# Tuning a nanobody against a phage helix-turn-helix protein

How do you grip a surface where greasy patches sit beside charged and polar side chains? Covering the first means crowding the second, which give up their water reluctantly. That is the problem posed by our target, a helix-turn-helix domain containing protein from an uncultured Caudovirales phage.

Target sequence: MSSEIKAMNLPRQQAKLYAALASGTDVLIDDLFRILMDREPPKTAQQHLGPYIVKLNRRLQTHGMVVSPGALKRTYALKKLQVQK

Starting nanobody: QVQLQESGGGLVEAGGSLRLSCLGSGLFSRIDFVGWFRQAPGKEREFVASIGLGDGITNYADSVKGRFTISRDNAKNTVYLQMSSLKPEDTAVYYCAGVGPFRPLVWGQGTQVTVSS

Here is the predicted structure of the unmutated complex.
């Protein structure tokens, strides 16, 4: 985890997102918004997070990870690239 | 919804070439990038290459740089992986995946590439 953050050289906002998603399986969009924006999330919080998720994934993909919507409603989850059936 | 279908795999001799295709439906409105990943027997799936659908920015794993080229054809909703100078170590099932912030991760079913010595 920590060594992965250093190896990826993540900018501050991307590092905040990664750290929040690495601590649990599914993380509520509203919680991610509060962490990143430091204010109460609007109903459009996911749309606001989209560009940050895109930028984070550009770094994560070459390290075998991606962030995408989680199993629970209105969540994101960090996923290791896994074996296809 | 987004669906992906790989094609172009097969058996090829070392030093040979293959072009893989990843045909998408619904890709452009919800997907940020398409990546190719591969899994050899007994190994974890690994990143091969990716291309941004909007900006065309590419990334490659070190193991394939200079030998593989990823590209896209917007008119055909298709992403290609041109593989050259193939080695037995490239033998794997190759998968394409669509990634974006507003849709679940989508995988194709995979296409087998076998490189004989």

Every structure and outcome here comes from computational prediction, and none from a binding experiment. Numbering runs sequentially along each chain, without an antibody numbering scheme. Residues belong to the nanobody unless labelled as the target's. Each candidate is built on, and compared with, the incumbent, the best design so far.

## 1. F33R and F102N

F33 in CDR1 rests against target N57 and Q61, while F102 in CDR3 covers target Q46, Q47 and G50. Predicted binding after these mutations is far weaker, and the candidate has no reliable placement. Trading two aromatic rings for polar groups may sacrifice too much packing, though their effects cannot be separated.

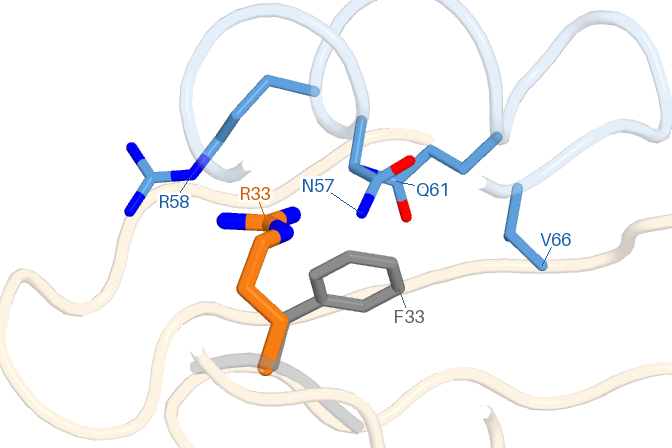
F33R overlaid on the incumbent's pose near target N57, R58, Q61 and V66, with the old side chain gray, the new one orange and target residues blue. Throughout, dashed lines are the polar contacts of just the one model drawn; some don't hold up in repeat predictions, and the text doesn't count them.

## 2. D32L

D32 in CDR1 touches target V54 and forms a salt bridge with target R58. The D32L variant is predicted to bind far worse, and its position on the target becomes uncertain. Leucine might suit the valine, but it offers the arginine neither charge nor hydrogen bonds.

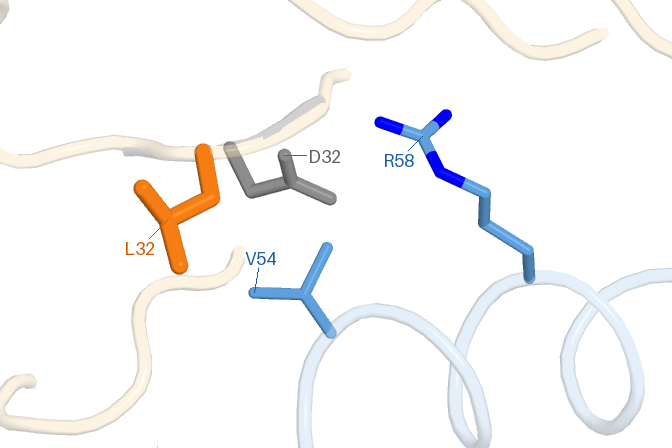
D32L beside target V54 and R58.

## 3. D55K and P104Y

D55 in CDR2 also pairs with target R58, and P104 in CDR3 grazes target P69. The predicted call is a large reduction in binding, with no convincing complex. Putting lysine beside arginine plausibly turns attraction into repulsion, but the tyrosine may contribute too.

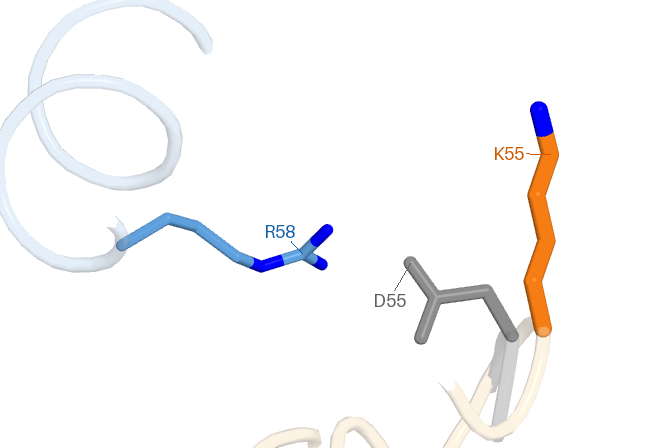
D55K overlaid on the incumbent's pose beside target R58.

## 4. P101Y and R103T

In CDR3, P101 lies against target G50, I53 and V54, with a backbone hydrogen bond to target Y76. R103 only brushes target S68 and P69. Predicted affinity improves over the incumbent, and both mutations carry forward.

Y101 keeps the contacts with target G50, I53 and Y76, leaves target V54 and adds a backbone hydrogen bond to target Q46. T103 stays peripheral. Elsewhere, F33 gains target V54 and R58, and I57 reaches target R58, while D32 loses its salt bridge and F102 leaves target G50. The gain may come from this wider resettling, and neither mutation can claim it alone.

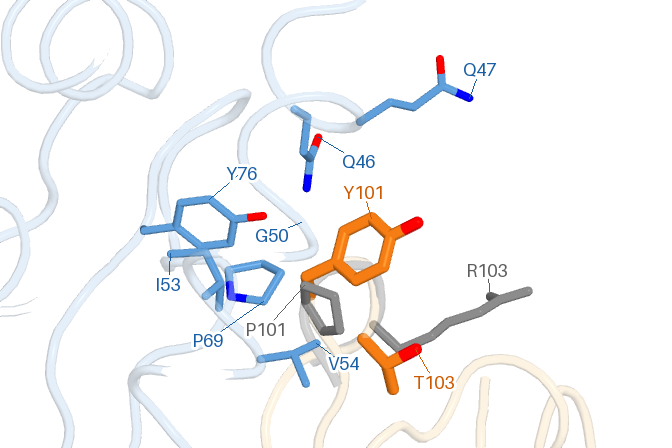
P101Y and R103T among target Q46, G50, I53, V54, P69 and Y76.

## 5. P104K

P104 now sits against target P69. Applied to this binder, P104K is predicted to be detrimental. Lysine still touches target P69, but V99 loses contact with target S68. Proline's rigid ring may help hold CDR3 in shape.

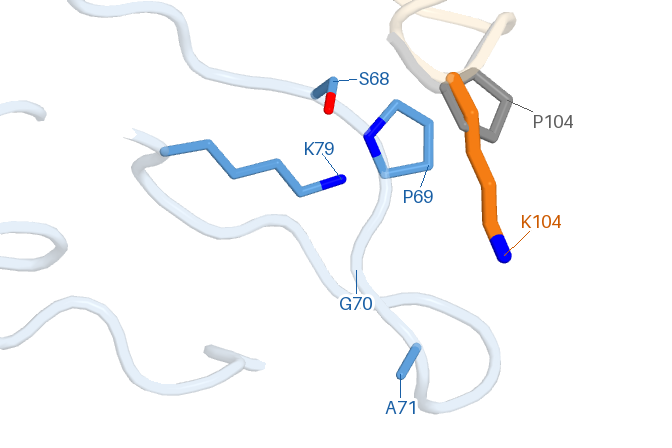
P104K near target S68, P69 and K79.

## 6. F33Y and S50G

F33 now spans target V54, N57, R58 and Q61, and S50 in CDR2 hydrogen-bonds to target Q61. In this mutant, modelled binding is greatly diminished, with no dependable arrangement of the two chains. One hydroxyl is added in a crowded spot and a bonded one is removed, and either could be costly.

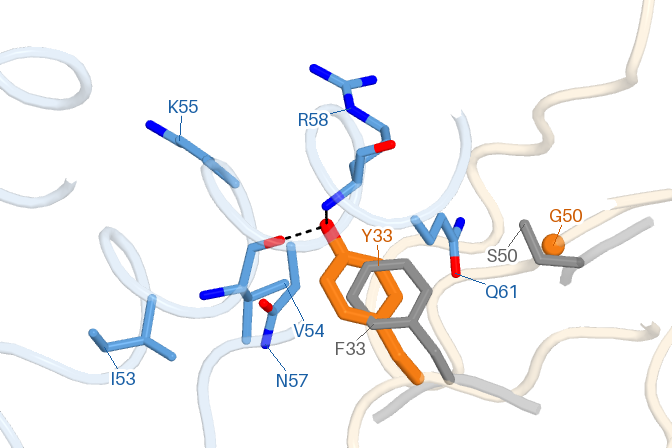
F33Y and S50G near target V54, N57, R58 and Q61.

## 7. I57E and T103W

I57 in CDR2 leans on target R58, while T103 skims target S68 and P69. Binding after these mutations is expected to be far weaker, and no clear docking emerges. Glutamate beside arginine looks attractive, but it may give up useful nonpolar packing. Alternatively, the bulky tryptophan may disturb CDR3.

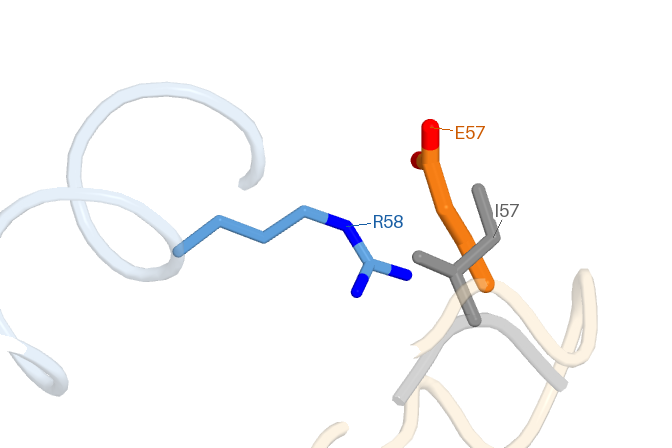
I57E beside target R58.

## 8. D55S

D55 holds the remaining salt bridge to target R58. The D55S variant is expected to bind far worse, and cannot be placed with confidence. Serine is polar but short and neutral, so this single mutation suggests that the carboxylate matters, consistent with the D55K candidate.

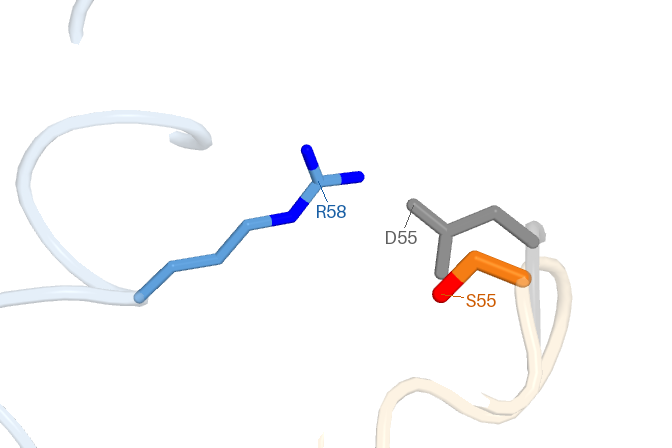
D55S beside target R58.

## 9. Y101R and F102T

Y101 contacts target G50 and I53, and its backbone bonds to target Q46 and Y76. F102 rests on target Q46 and Q47. The prediction calls this enhanced binding, and the pair joins the incumbent.

R101 keeps target G50, I53 and the bond to Y76, and recovers target V54 while dropping the bond to Q46. T102 only grazes target Q46 and P69. Arginine's long carbon stem may fit along the helix, with no salt bridge involved, but the credit stays with the pair.

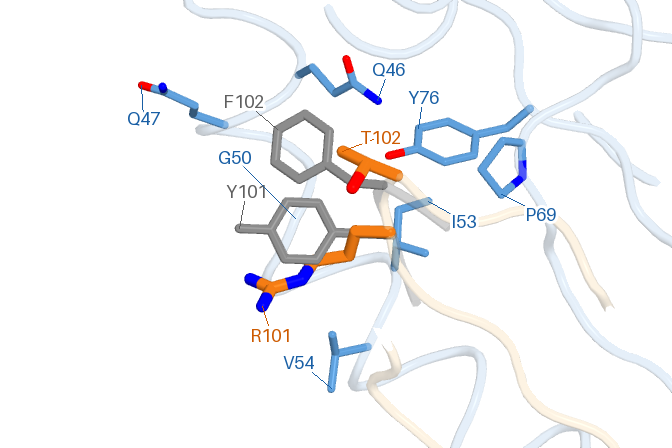
Y101R and F102T among target Q46, G50, I53, V54, P69 and Y76.

## 10. F33R and V99D

F33 lies across the helix at target V54, N57, R58 and Q61, and V99 in CDR3 meets the strand at target V66 and S68. Computed affinity falls far below the incumbent's, and the binding mode is unresolved. Both mutations put charge into nonpolar packing positions, where shedding water is probably expensive.

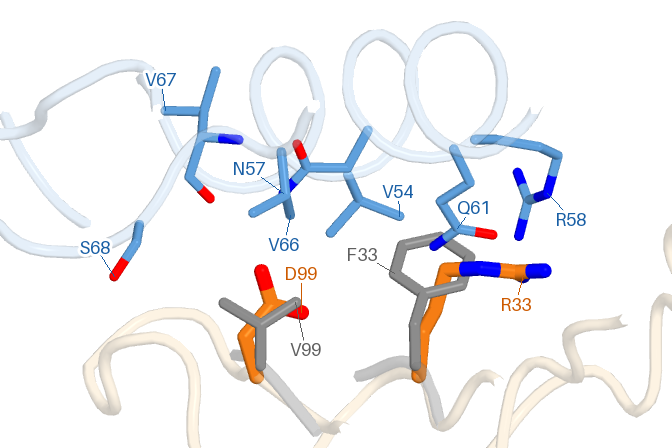
F33R and V99D overlaid on the incumbent's pose near target V54, N57, R58, Q61, V66 and S68.

## 11. V99I and P104Y

V99 touches target V66 and S68, and P104 touches target P69. Together, these mutations are predicted to be highly detrimental, leaving no trustworthy complex. Isoleucine may overfill a snug space, or CDR3 may miss its proline, as suspected with P104K.

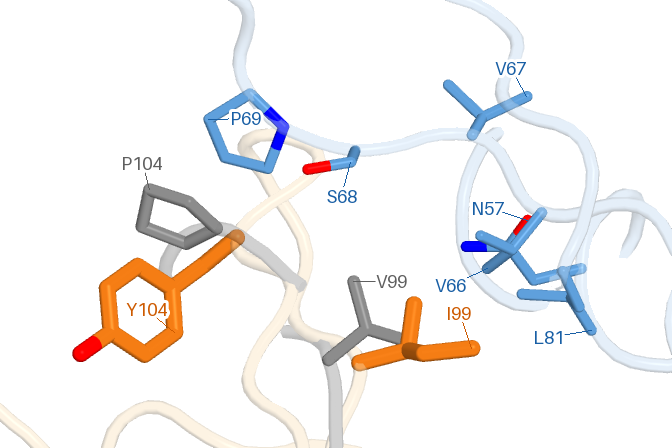
V99I and P104Y overlaid on the incumbent's pose near target V66, S68 and P69.

## 12. S50D

S50 makes a hydrogen bond to target Q61. For the S50D mutant, predicted binding is sharply diminished and the docking is uncertain. Aspartate is larger, charged and normally unable to donate a side-chain hydrogen bond, so a small neutral hydroxyl seems the better partner here.

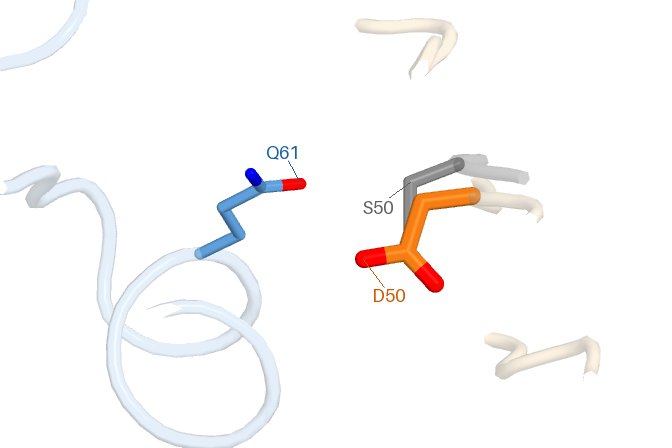
S50D beside target Q61.

## 13. D32I and V99I

D32 now contacts just target V54, while V99 sits on target V66 and S68. Modelled binding after these mutations is far weaker, with no credible placement. D32 has no salt bridge left to lose, so that cannot be the reason. Position 32 may dislike hydrophobic residues for another reason, or I99 may be too large.

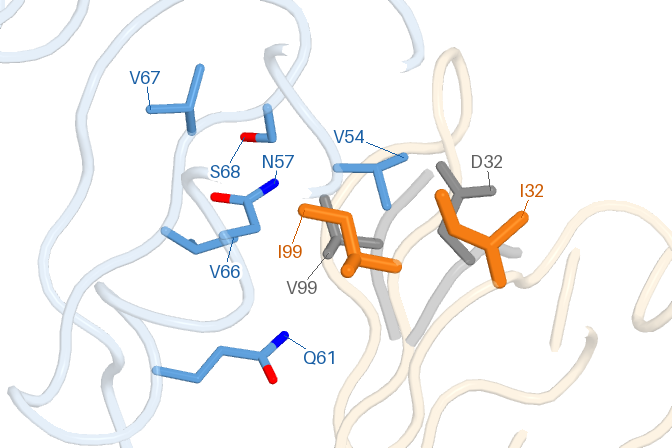
D32I and V99I near target V54, N57, V66 and S68.

## 14. N59Q

N59 in CDR2 touches target T62. The N59Q variant is predicted to bind better, and becomes the incumbent. Q59 keeps that contact, packs against target R58 and hydrogen-bonds to its backbone. One extra methylene apparently brings the same amide chemistry within reach of a new partner.

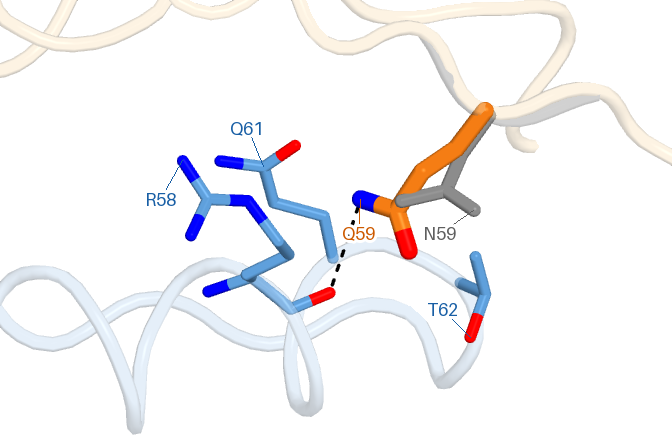
N59Q near target R58, Q61 and T62.

## 15. T102I

T102 makes only glancing contact with target Q46 and P69. The predicted call is essentially no change in binding, so threonine stays. Isoleucine is just as peripheral, although L105 picks up target K79. A side chain this lightly engaged probably has little to gain from being greasier.

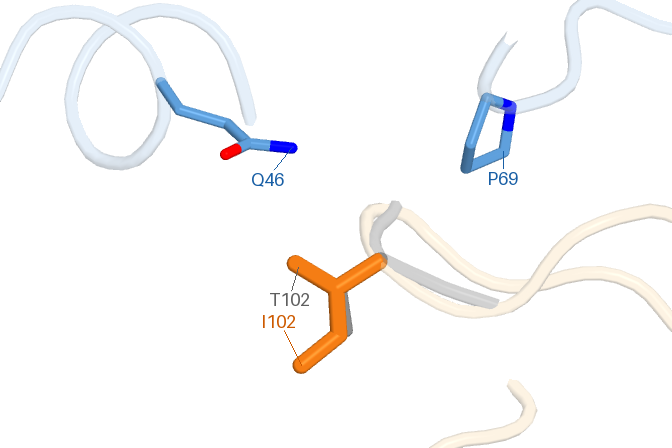
T102I near target Q46 and P69.

## 16. F33R and Q59N

F33 covers target V54, N57, R58 and Q61, while Q59 bonds to the backbone of target R58 and touches target T62. Expected affinity drops far below the incumbent's, and no firm pose remains. Restoring asparagine presumably gives back the recent gain, but earlier designs docked with N59, making R33 the likelier cause of the collapse.

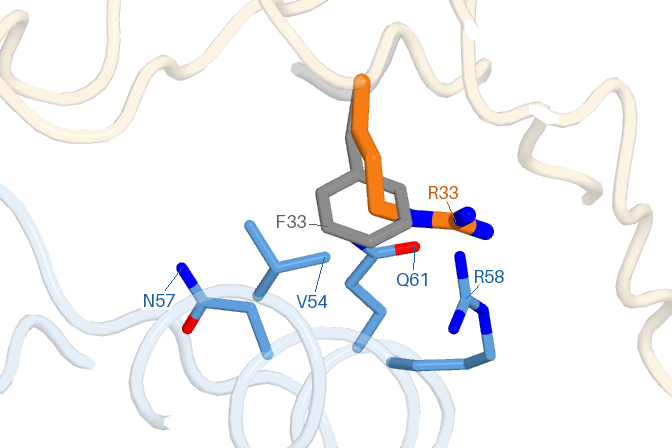
F33R overlaid on the incumbent's pose near target V54, N57, R58 and Q61.

## 17. I57Y and V99D

I57 packs against target R58, and V99 against target V66 and S68. This pair is predicted to be very detrimental, and the complex is poorly defined. A carboxylate against the target's valine is a plausible cause, though the larger ring at 57 could also interfere.

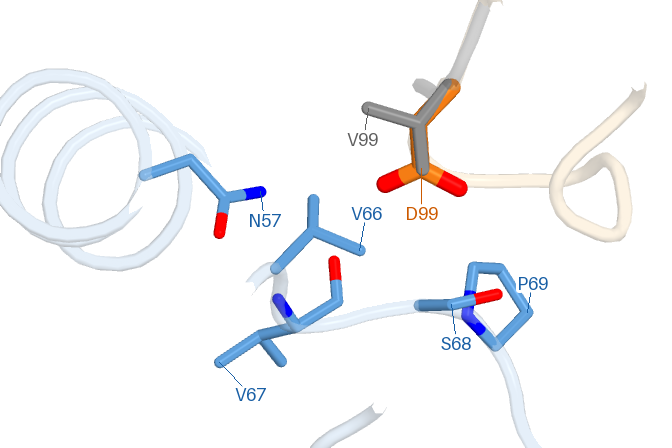
V99D overlaid on the incumbent's pose near target N57, V66 and S68.

## 18. F33Y

The F33 ring contacts target V54, N57, R58 and Q61. With this mutation alone, computed binding is greatly diminished, so phenylalanine stays.

Y33 keeps all those contacts and adds hydrogen bonds to target R58 and the backbone of target V54. Framework R45 gains contacts with target Q82 and V83, while L105 loses its backbone bond to target S68. These changes do not readily explain so large a drop. Burying the hydroxyl may cost more than its bonds repay.

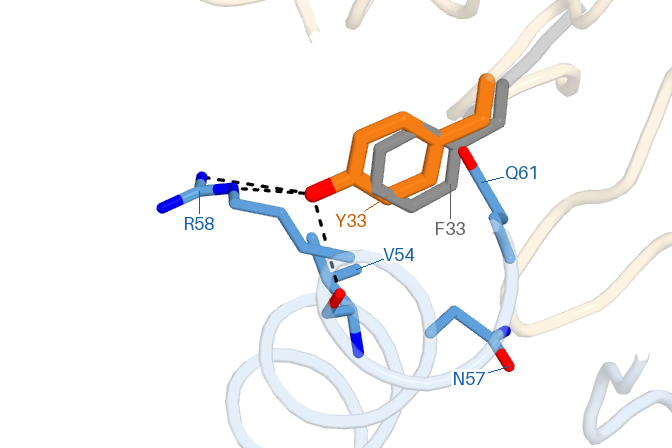
F33Y among target V54, N57, R58 and Q61.

## The resulting design

The best design is candidate 14, carrying N59Q, P101R, F102T and R103T relative to the start. It is predicted to bind far better than the starting nanobody, with a confidently modelled interface.

Final sequence: QVQLQESGGGLVEAGGSLRLSCLGSGLFSRIDFVGWFRQAPGKEREFVASIGLGDGITQYADSVKGRFTISRDNAKNTVYLQMSSLKPEDTAVYYCAGVGRTTPLVWGQGTQVTVSS

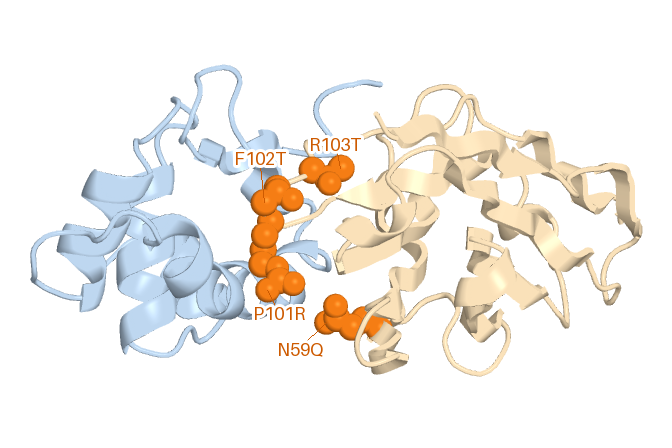
The final complex, with the target pale blue, the nanobody pale orange and side chains that differ from the start as orange spheres.

## What this target wants

Around target R58 and Q61, the predictions favor a plain phenyl ring at 33, a small hydroxyl at 50, a carboxylate at 55 and glutamine's reach at 59. I57 adds packing, though it was never changed alone.

In CDR3, they favor arginine at 101 along the target helix, with its backbone bonded to target Y76, compact valine at 99 against target V66, and proline at 104 against target P69. Threonine serves at the lightly engaged 102 and 103, and isoleucine does about as well at 102. F37, F47, L105 and W107, all untested, complete the interface around target Q61, T62, V66 and L81.

The predictions argue against polar or charged replacements at 33, aspartate at 50, leucine at 32, and losing either the acid at 55 or the proline at 104. Charge or extra bulk at 99 also looks risky, although those mutations always came paired with others.